The target is the gamma-glutamylcyclotransferase AIG2-like domain-containing protein from Mycoplasmopsis fermentans.

Target sequence: MKKYYIAYGSNLNSGHMENLCPSAKFLGKVILNNFSLSFEGEKDRCYLNIRKVKDKNIEVGVFELNDKDIFKLDEYEDYPFLYKKEDIEIELNSKKIKAFYYYMDCGYSPCKPNKEYVEMCLKGYQDCSIKKEQLREILYK

Starting minibinder: NDEREARARRHLREALEKLLEKVPPEARGAVEELRERVERGELSDDEIIRLFADLMNKYVPNAADRKELYAAMGKFIDSI

Backbone model:
């Protein structure tokens, strides 16, 4: 069964995503209204998180996945412990679709990500034509 | 080919056995039903993966047990 997945971090990186989810298809980018990004986590696990924030908008990538892609992705994201899942309705190419995203639940704190993770995300932004400013702004705050 | 398919079936059998070991008693019937449908050839690889994940998500909350199940099913996925 096909499902739609919203990526906002390292999974935008085409080399990384091709290895992790070989059947994934990048469908394009969309704007999510009333969302913001931050680096959050604990100890050695500092990664991007997404949160609902009024009047903030972000660009994200949309992928089409099959069941084996989702199984691998769930393992990679340490679902349901580090990341939870939430469904939302988005518009892609003038069609309303249901897509899911991973998010860290309450209890995680702002943190400084390692350089390799940041570079992986920046390459993903480039691969998906998402403005790198979106990521750089939260790095230098 | 026959070697690849034999490895995949072995990994799947091992993953299903591990799932059976990790679920509580009330879920054992559901895992056995999945095994029987696999043996009868009734399910695609995608359906097997989805049904396995559904049972794991519903009945296996322990993180260490889930890690073992991901590893076992991952061998099946990597072999197909």
């Amino acid at each position: 069964m096909k499902k739609y997945y919203i990526a906002y971090g390292s999974n935008l990186n085409s080399g990384h995503m091709e290895n992790l989810c070989p059947s994934a298809k990048f469908l394009g980018k969309v704007i999510l209204n009333n969302f913001s990004l931050s680096f959050e986590g604990e100890k050695d696990r500092c990664y991007l998180n997404i949160r609902k924030v009024k009047d903030k908008n972000i660009e994200v990538g949309v992928f089409e996945l099959n069941d084996k892609d989702i199984f691998k992705l769930d393992e990679y994201e340490d679902y349901p412990f580090l990341y939870k899942k939430e469904d939302i309705e988005i518009e892609l190419n003038s069609k309303k679709i249901k897509a899911f995203y991973y998010y860290m639940d309450c209890g995680y704190s702002p943190c400084k990500p390692n350089k390799e993770y940041v570079e992986m995300c920046l390459k993903g932004y480039q691969d998906c034509s998402i403005k790198k400013e979106q990521l750089r702004e939260i790095l230098y705050k | 080919n026959d070697e690849r398919e034999a490895r995949a079936r072995r990994h799947l059998r091992e993953a299903l056995e591990k799932l059976l070991e990790k679920v509580p008693p009330e879920a054992r019937g559901a895992v056995e039903e999945l095994r029987e449908r696999v043996e009868r050839g009734e399910l695609s690889d995608d359906e097997i993966i989805r049904l396995f994940a559904d049972l794991m998500n519903k009945y296996v909350p322990n993180a260490a047990d889930r890690k073992e199940l991901y590893a076992a099913m991952g061998k099946f996925i990597d072999s197909i």

All structures and binding effects here are computed predictions, and experiments might show something different.

## Candidate 1

The binder gets tyrosine in place of His11, phenylalanine in place of Tyr70 and valine in place of Ile80. Only Tyr70 steadily touches the target, at Phe71 and Glu75. The modelled interface improves, and all three mutations stay. Phe70 keeps both contacts and reaches target Asp74, while Val80 grazes target Lys68. Shedding the hydroxyl may make the ring easier to bury, though that effect is not isolated.

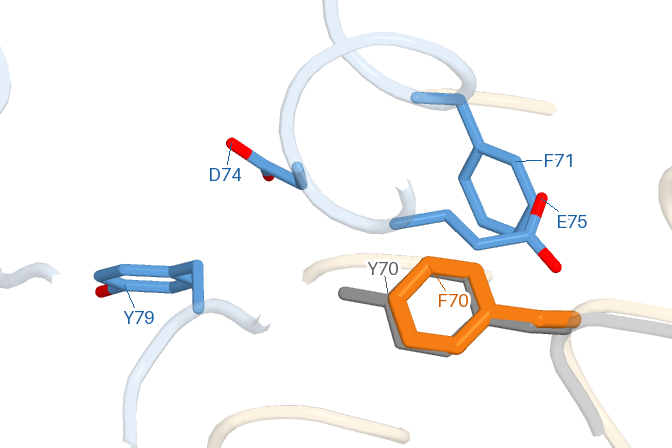
Phenylalanine (orange) in place of Tyr70 (gray), with target Phe71, Asp74 and Glu75 (blue). Throughout, dashed lines are the polar contacts of just the one model drawn; only those that persist from model to model count as bonds in the text.

## Candidate 2

Tyrosine goes in place of Asp46, glycine in place of Ala63 and tyrosine in place of Met73. The old residues touch target Asp67, Phe81 and Phe71, respectively. This ranks far worse than the best design so far, with no reliable binding pose. The rings may crowd the interface, or glycine may loosen helix 4.

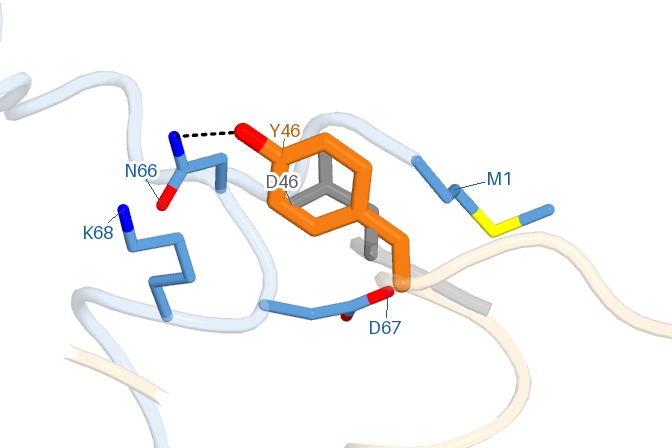
Tyrosine in place of Asp46, with target Asp67 and Lys68.

## Candidate 3

Next come glycine in place of Asp46, beside target Asp67, and valine in place of Ile77, against target Lys68, Phe71 and Lys72. Predicted affinity increases, and both are kept. Val77 still meets Lys68 and Phe71, while Gly46 only brushes Asp67, plausibly relieving repulsion between two acids. Binder Ile49 and Arg50 lose some packing, but Asn57 and Pro61 gain contacts along the target's Tyr79–Phe81 loop.

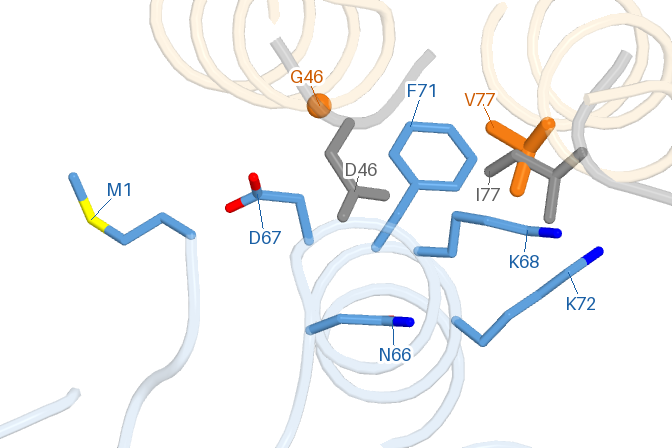
Valine in place of Ile77 and glycine in place of Asp46, with target Asp67, Lys68 and Phe71.

## Candidate 4

This candidate has aspartate in place of Gly46, methionine in place of Arg50 and alanine in place of Val77. Gly46 skims target Asp67, Arg50 forms a salt bridge with it, and Val77 meets target Lys68 and Phe71. The result is far inferior by the score, and its placement is uncertain. Restoring the acid while removing a positive charge and hydrophobic bulk probably compounds several losses.

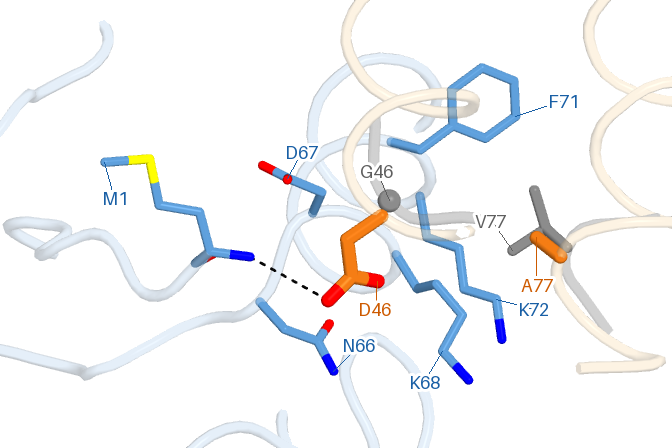
Aspartate in place of Gly46 and alanine in place of Val77, with target Asp67, Lys68 and Phe71.

## Candidate 5

The mutations are glutamate in place of Gly46, near target Asp67, arginine in place of Phe70 and phenylalanine in place of Met73. Phe70 and Met73 both lean on target Phe71. The modelled interface deteriorates sharply. The Phe71 contacts of both positions persist, and Glu46 hydrogen-bonds to the target Met1 backbone, but it also returns negative charge beside Asp67, a likely cost.

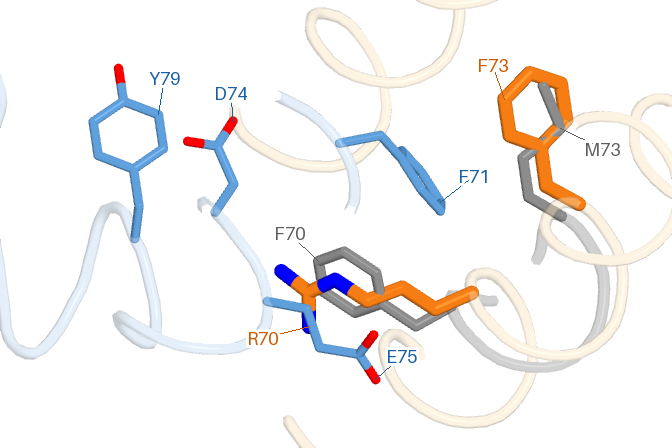
Arginine in place of Phe70 and phenylalanine in place of Met73, with target Phe71 and Glu75.

## Candidate 6

Leucine goes in place of Pro61, which rests on target Phe81, and arginine in place of Phe70, which meets target Phe71 and Glu75. The pair is predicted to be harmful. Leu61 hardly reaches Phe81, and binder Arg66 loses its hydrogen bond to the target Tyr79 backbone. Arg70 retains both neighbours, but its charge may suit Phe71 less than a ring does.

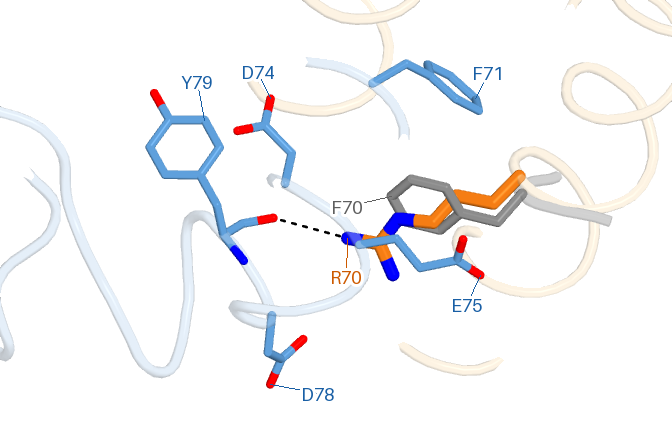
Arginine in place of Phe70, with target Phe71 and Glu75.

## Candidate 7

Helix 4 takes tryptophan in place of Val77, against target Lys68 and Phe71, and valine in place of Asp78, salt-bridged to target Lys72. It ranks far worse, and no dependable pose emerges. Tryptophan may be too large, and valine cannot pair with the lysine's charge.

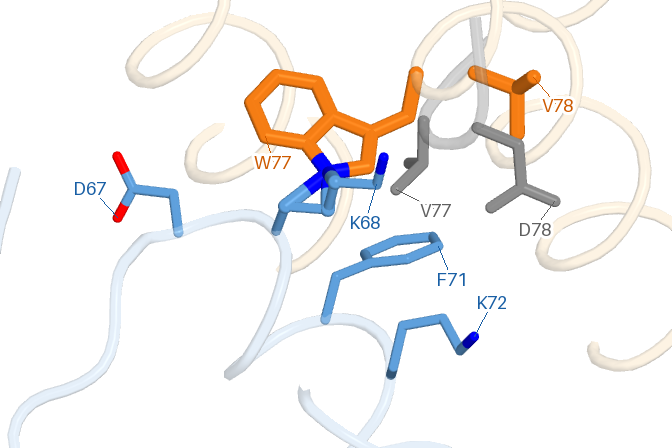
Tryptophan in place of Val77 and valine in place of Asp78, with target Lys68, Phe71 and Lys72.

## Candidate 8

Here serine stands in place of Asn1, glycine in place of Ala53 and threonine in place of Pro61. Asn1 has no steady contact, Ala53 touches target Phe71, and Pro61 touches target Phe81. The candidate is superior by the score and becomes the best design so far. Thr61 stays on Phe81, binder Met56 meets Phe71 as Gly53 lets go, and Arg50 loses its salt bridge. The binder may settle differently, but the contacts give no clear cause.

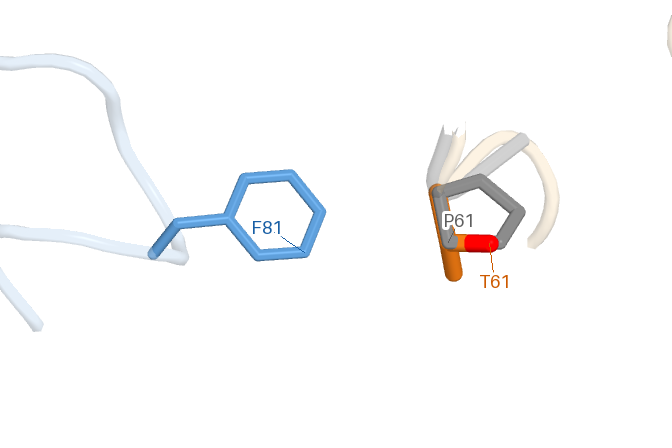
Threonine in place of Pro61, with target Phe81.

## Candidate 9

Three residues touching target Phe71 change: leucine in place of Met56, tryptophan in place of Phe70 and phenylalanine in place of Met73. Predicted affinity decreases greatly. Leu56 loses contact, while both new rings remain on Phe71, where they may be too bulky together.

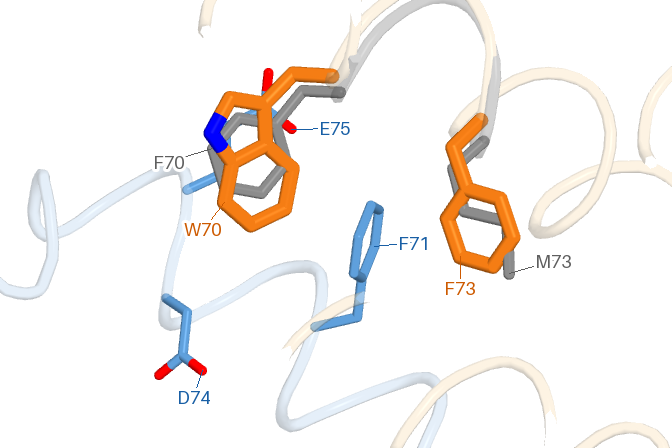
Tryptophan in place of Phe70 and phenylalanine in place of Met73, with target Phe71 and Glu75.

## Candidate 10

Valine goes in place of Met56, on target Phe71, and tyrosine in place of Arg66, which bonds to the target Tyr79 backbone and lies against Phe81. This ranks worse. Val56 has no steady contact. Tyr66 meets target Pro80 and Phe81 without the hydrogen bond, and binder Asn57 and Thr61 leave that loop, apparently outweighing a regained Arg50 salt bridge.

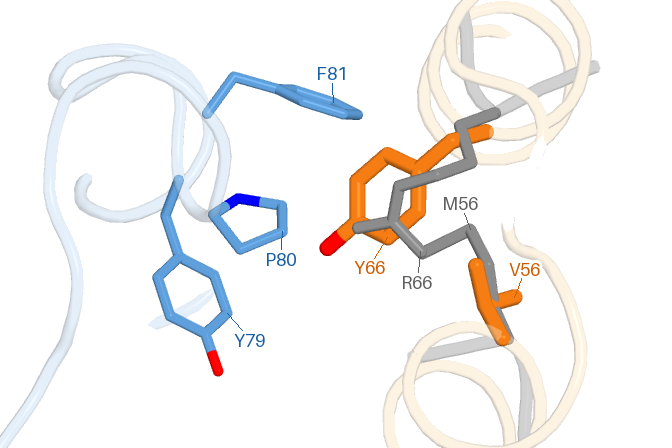
Tyrosine in place of Arg66 and valine in place of Met56, with target Tyr79–Phe81 and the old binder overlaid on the new pose.

## Candidate 11

The binder receives arginine in place of Glu47, leucine in place of Ile49 and leucine in place of Gly74. Glu47 grazes target Asp67; Ile49 presses on target Phe71, which Gly74 just reaches. The set is predicted to be very harmful. Arg47 remains marginal, Leu49 adds target Lys68, and Leu74 meets Phe71 and Lys72. Binder Met56 and Val77 lose Phe71, suggesting that the added bulk displaces them.

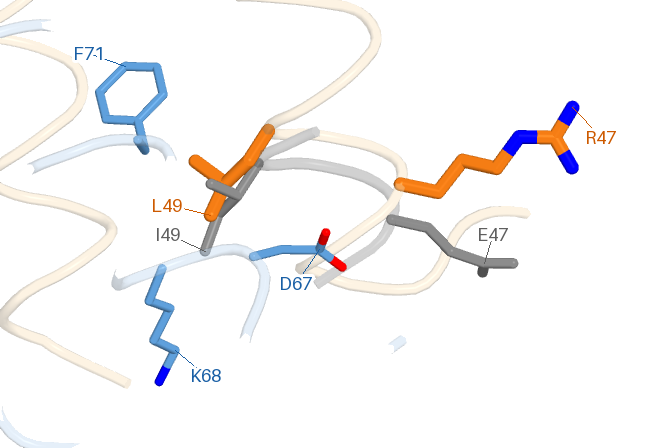
Leucine in place of Ile49 and arginine in place of Glu47, with target Asp67, Lys68 and Phe71.

## Candidate 12

Leucine in place of Gly74, at the edge of target Phe71, now accompanies lysine in place of Asp78, the partner of target Lys72. The modelled interface deteriorates markedly. Leu74 again meets Phe71 and Lys72, while Lys78 holds no steady contact. Crowding and the broken salt bridge are both plausible causes.

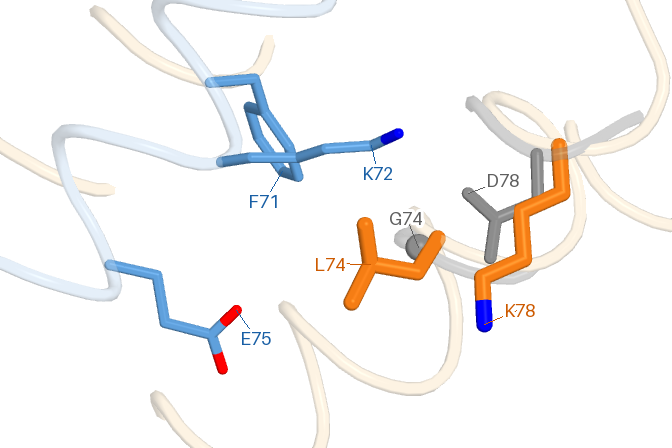
Leucine in place of Gly74 and lysine in place of Asp78, with target Phe71 and Lys72.

## Candidate 13

This candidate carries methionine in place of Ile49, serine in place of Met56 and glutamine in place of Asp78. Ile49 and Met56 touch target Phe71, and Asp78 pairs with target Lys72. It is far inferior by the score, lacking a trustworthy pose. Losing the charge pair while disturbing the hydrophobic packing could explain this.

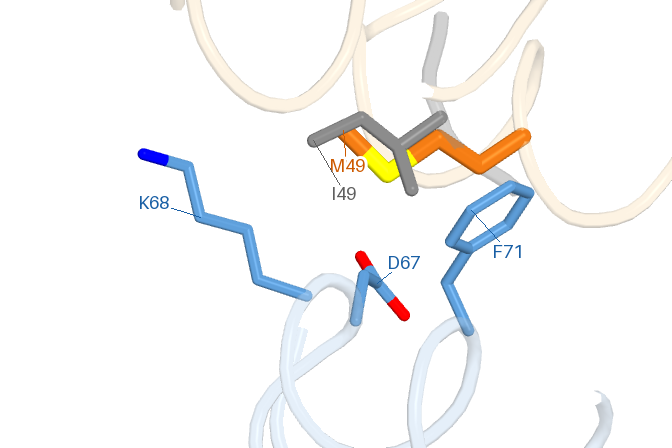
Methionine in place of Ile49, with target Lys68 and Phe71.

## Candidate 14

Lysine goes in place of Arg50, valine in place of Thr61 and tyrosine in place of Val80. Arg50 skims target Asp67, Thr61 touches target Phe81, and the Val80 backbone hydrogen-bonds to target Lys68. Predicted affinity decreases steeply. Lys50 makes only glancing contacts and Val61 keeps Phe81. Tyr80 loses the hydrogen bond, which may explain only part of the drop.

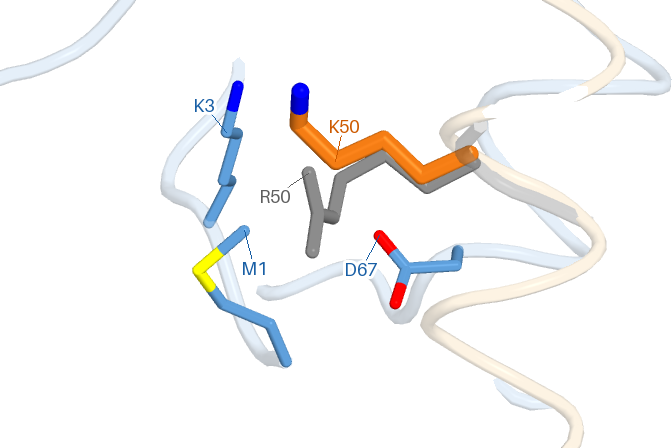
Lysine in place of Arg50, with target Met1, Lys3 and Asp67.

## Candidate 15

The mutations are alanine in place of Val31, a helix 2 residue without steady target contact, and leucine in place of Met56, on target Phe71. The candidate ranks better, and both carry forward. Neither new residue steadily touches the target, so their contacts do not explain the gain; packing within the binder might.

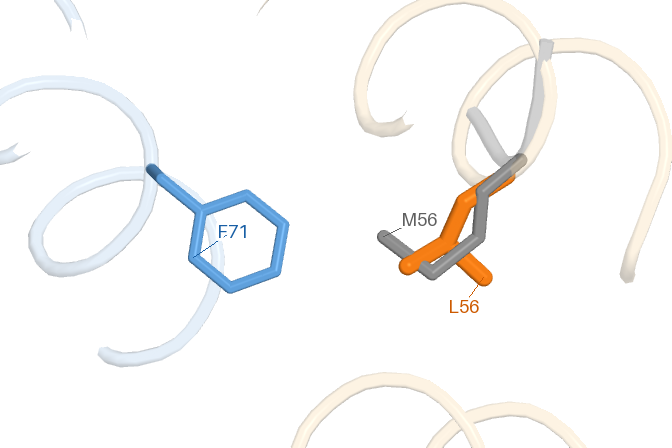
Leucine in place of Met56, with target Phe71.

## Candidate 16

Next are glutamate in place of Arg50, alanine in place of Leu56 and serine in place of Arg66. Arg50 lies against target Asp67, Leu56 has no steady partner, and Arg66 holds target Tyr79 and Phe81. Together they are predicted to be strongly harmful. Glu50 pairs with target Lys3 but probably repels Asp67. Ser66 keeps Phe81 without bonding to Tyr79, and binder Asn57 loses its hydrogen bond to target Asp74.

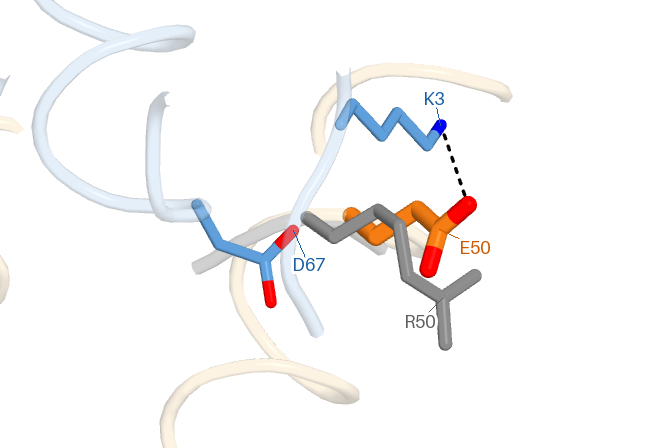
Glutamate in place of Arg50, with target Lys3 and Asp67.

## Candidate 17

The binder takes tryptophan in place of Arg66, glutamine in place of Asp78 and glutamine in place of Val80. The old residues make polar links to target Tyr79, Lys72 and Lys68, respectively. It ranks far worse. Trp66 spreads over target Tyr79–Phe81 and Gln80 rests on Lys68, but all three links vanish. Extra packing seems a poor substitute.

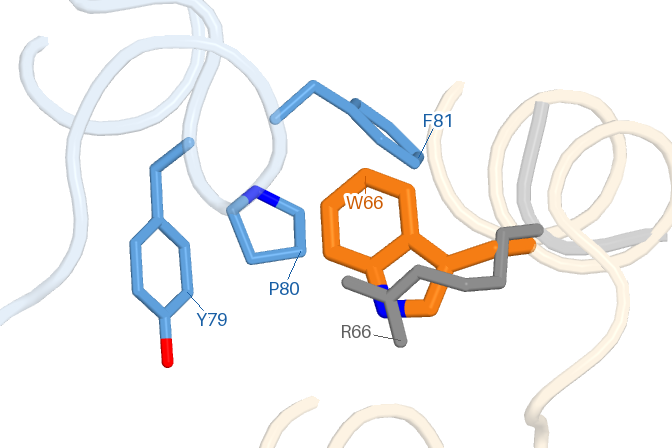
Tryptophan in place of Arg66, with target Tyr79–Phe81 and the old binder overlaid on the new pose.

## Candidate 18

Aspartate goes in place of Glu36, glutamate in place of Asp54 and aspartate in place of Asn62, none of which steadily contacts the target. The mutations are predicted to be harmless, ranking about the same, and are not kept. The new residues also lack steady contacts, which probably explains the tie.

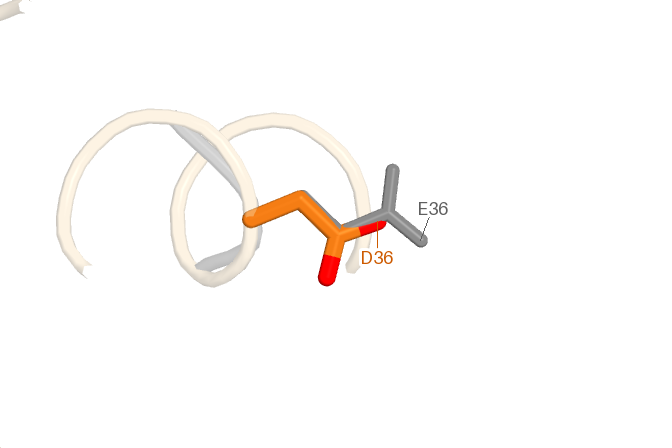
Aspartate in place of Glu36, with no target residue near enough to draw.

## The resulting design

Candidate 15 is the overall best, combining its mutations with those of candidates 1, 3 and 8. It ranks far better than the start, and its interface is predicted with confidence.

Final sequence: SDEREARARRYLREALEKLLEKVPPEARGAAEELRERVERGELSDGEIIRLFGDLLNKYVTNAADRKELFAAMGKFVDSV

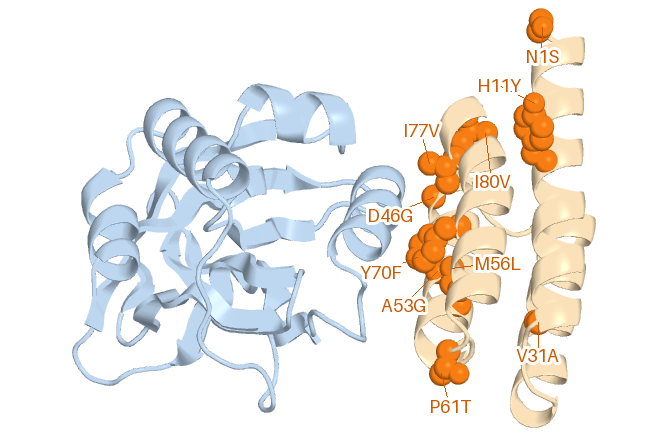
The final complex, with the target pale blue, the binder pale orange and side chains that differ from the start as orange spheres.

## What this target wants

The predictions favor moderately sized hydrophobic side chains around target Phe71, supplied by binder Ile49, Phe70, Met73 and Val77. Polar links surround them: binder Asp78 pairs with target Lys72, Asn57 bonds to target Asp74, and the Val80 backbone bonds to target Lys68. On the target loop, the long binder Arg66 bonds to the Tyr79 backbone and joins Thr61 against Phe81. Near target Asp67, the favored binder residues are Gly46 and Arg50, although a salt bridge there appears dispensable.

Because the mutations come in groups, advice on single positions is inferred. In the binder, the predictions favor avoiding acids at 46 and 50, arginine or tryptophan at 70, aromatic rings at 73, leucine at 74, and very small or very large side chains at 77. They also favor keeping Arg66 and Asp78, since every candidate that replaces either ranks worse.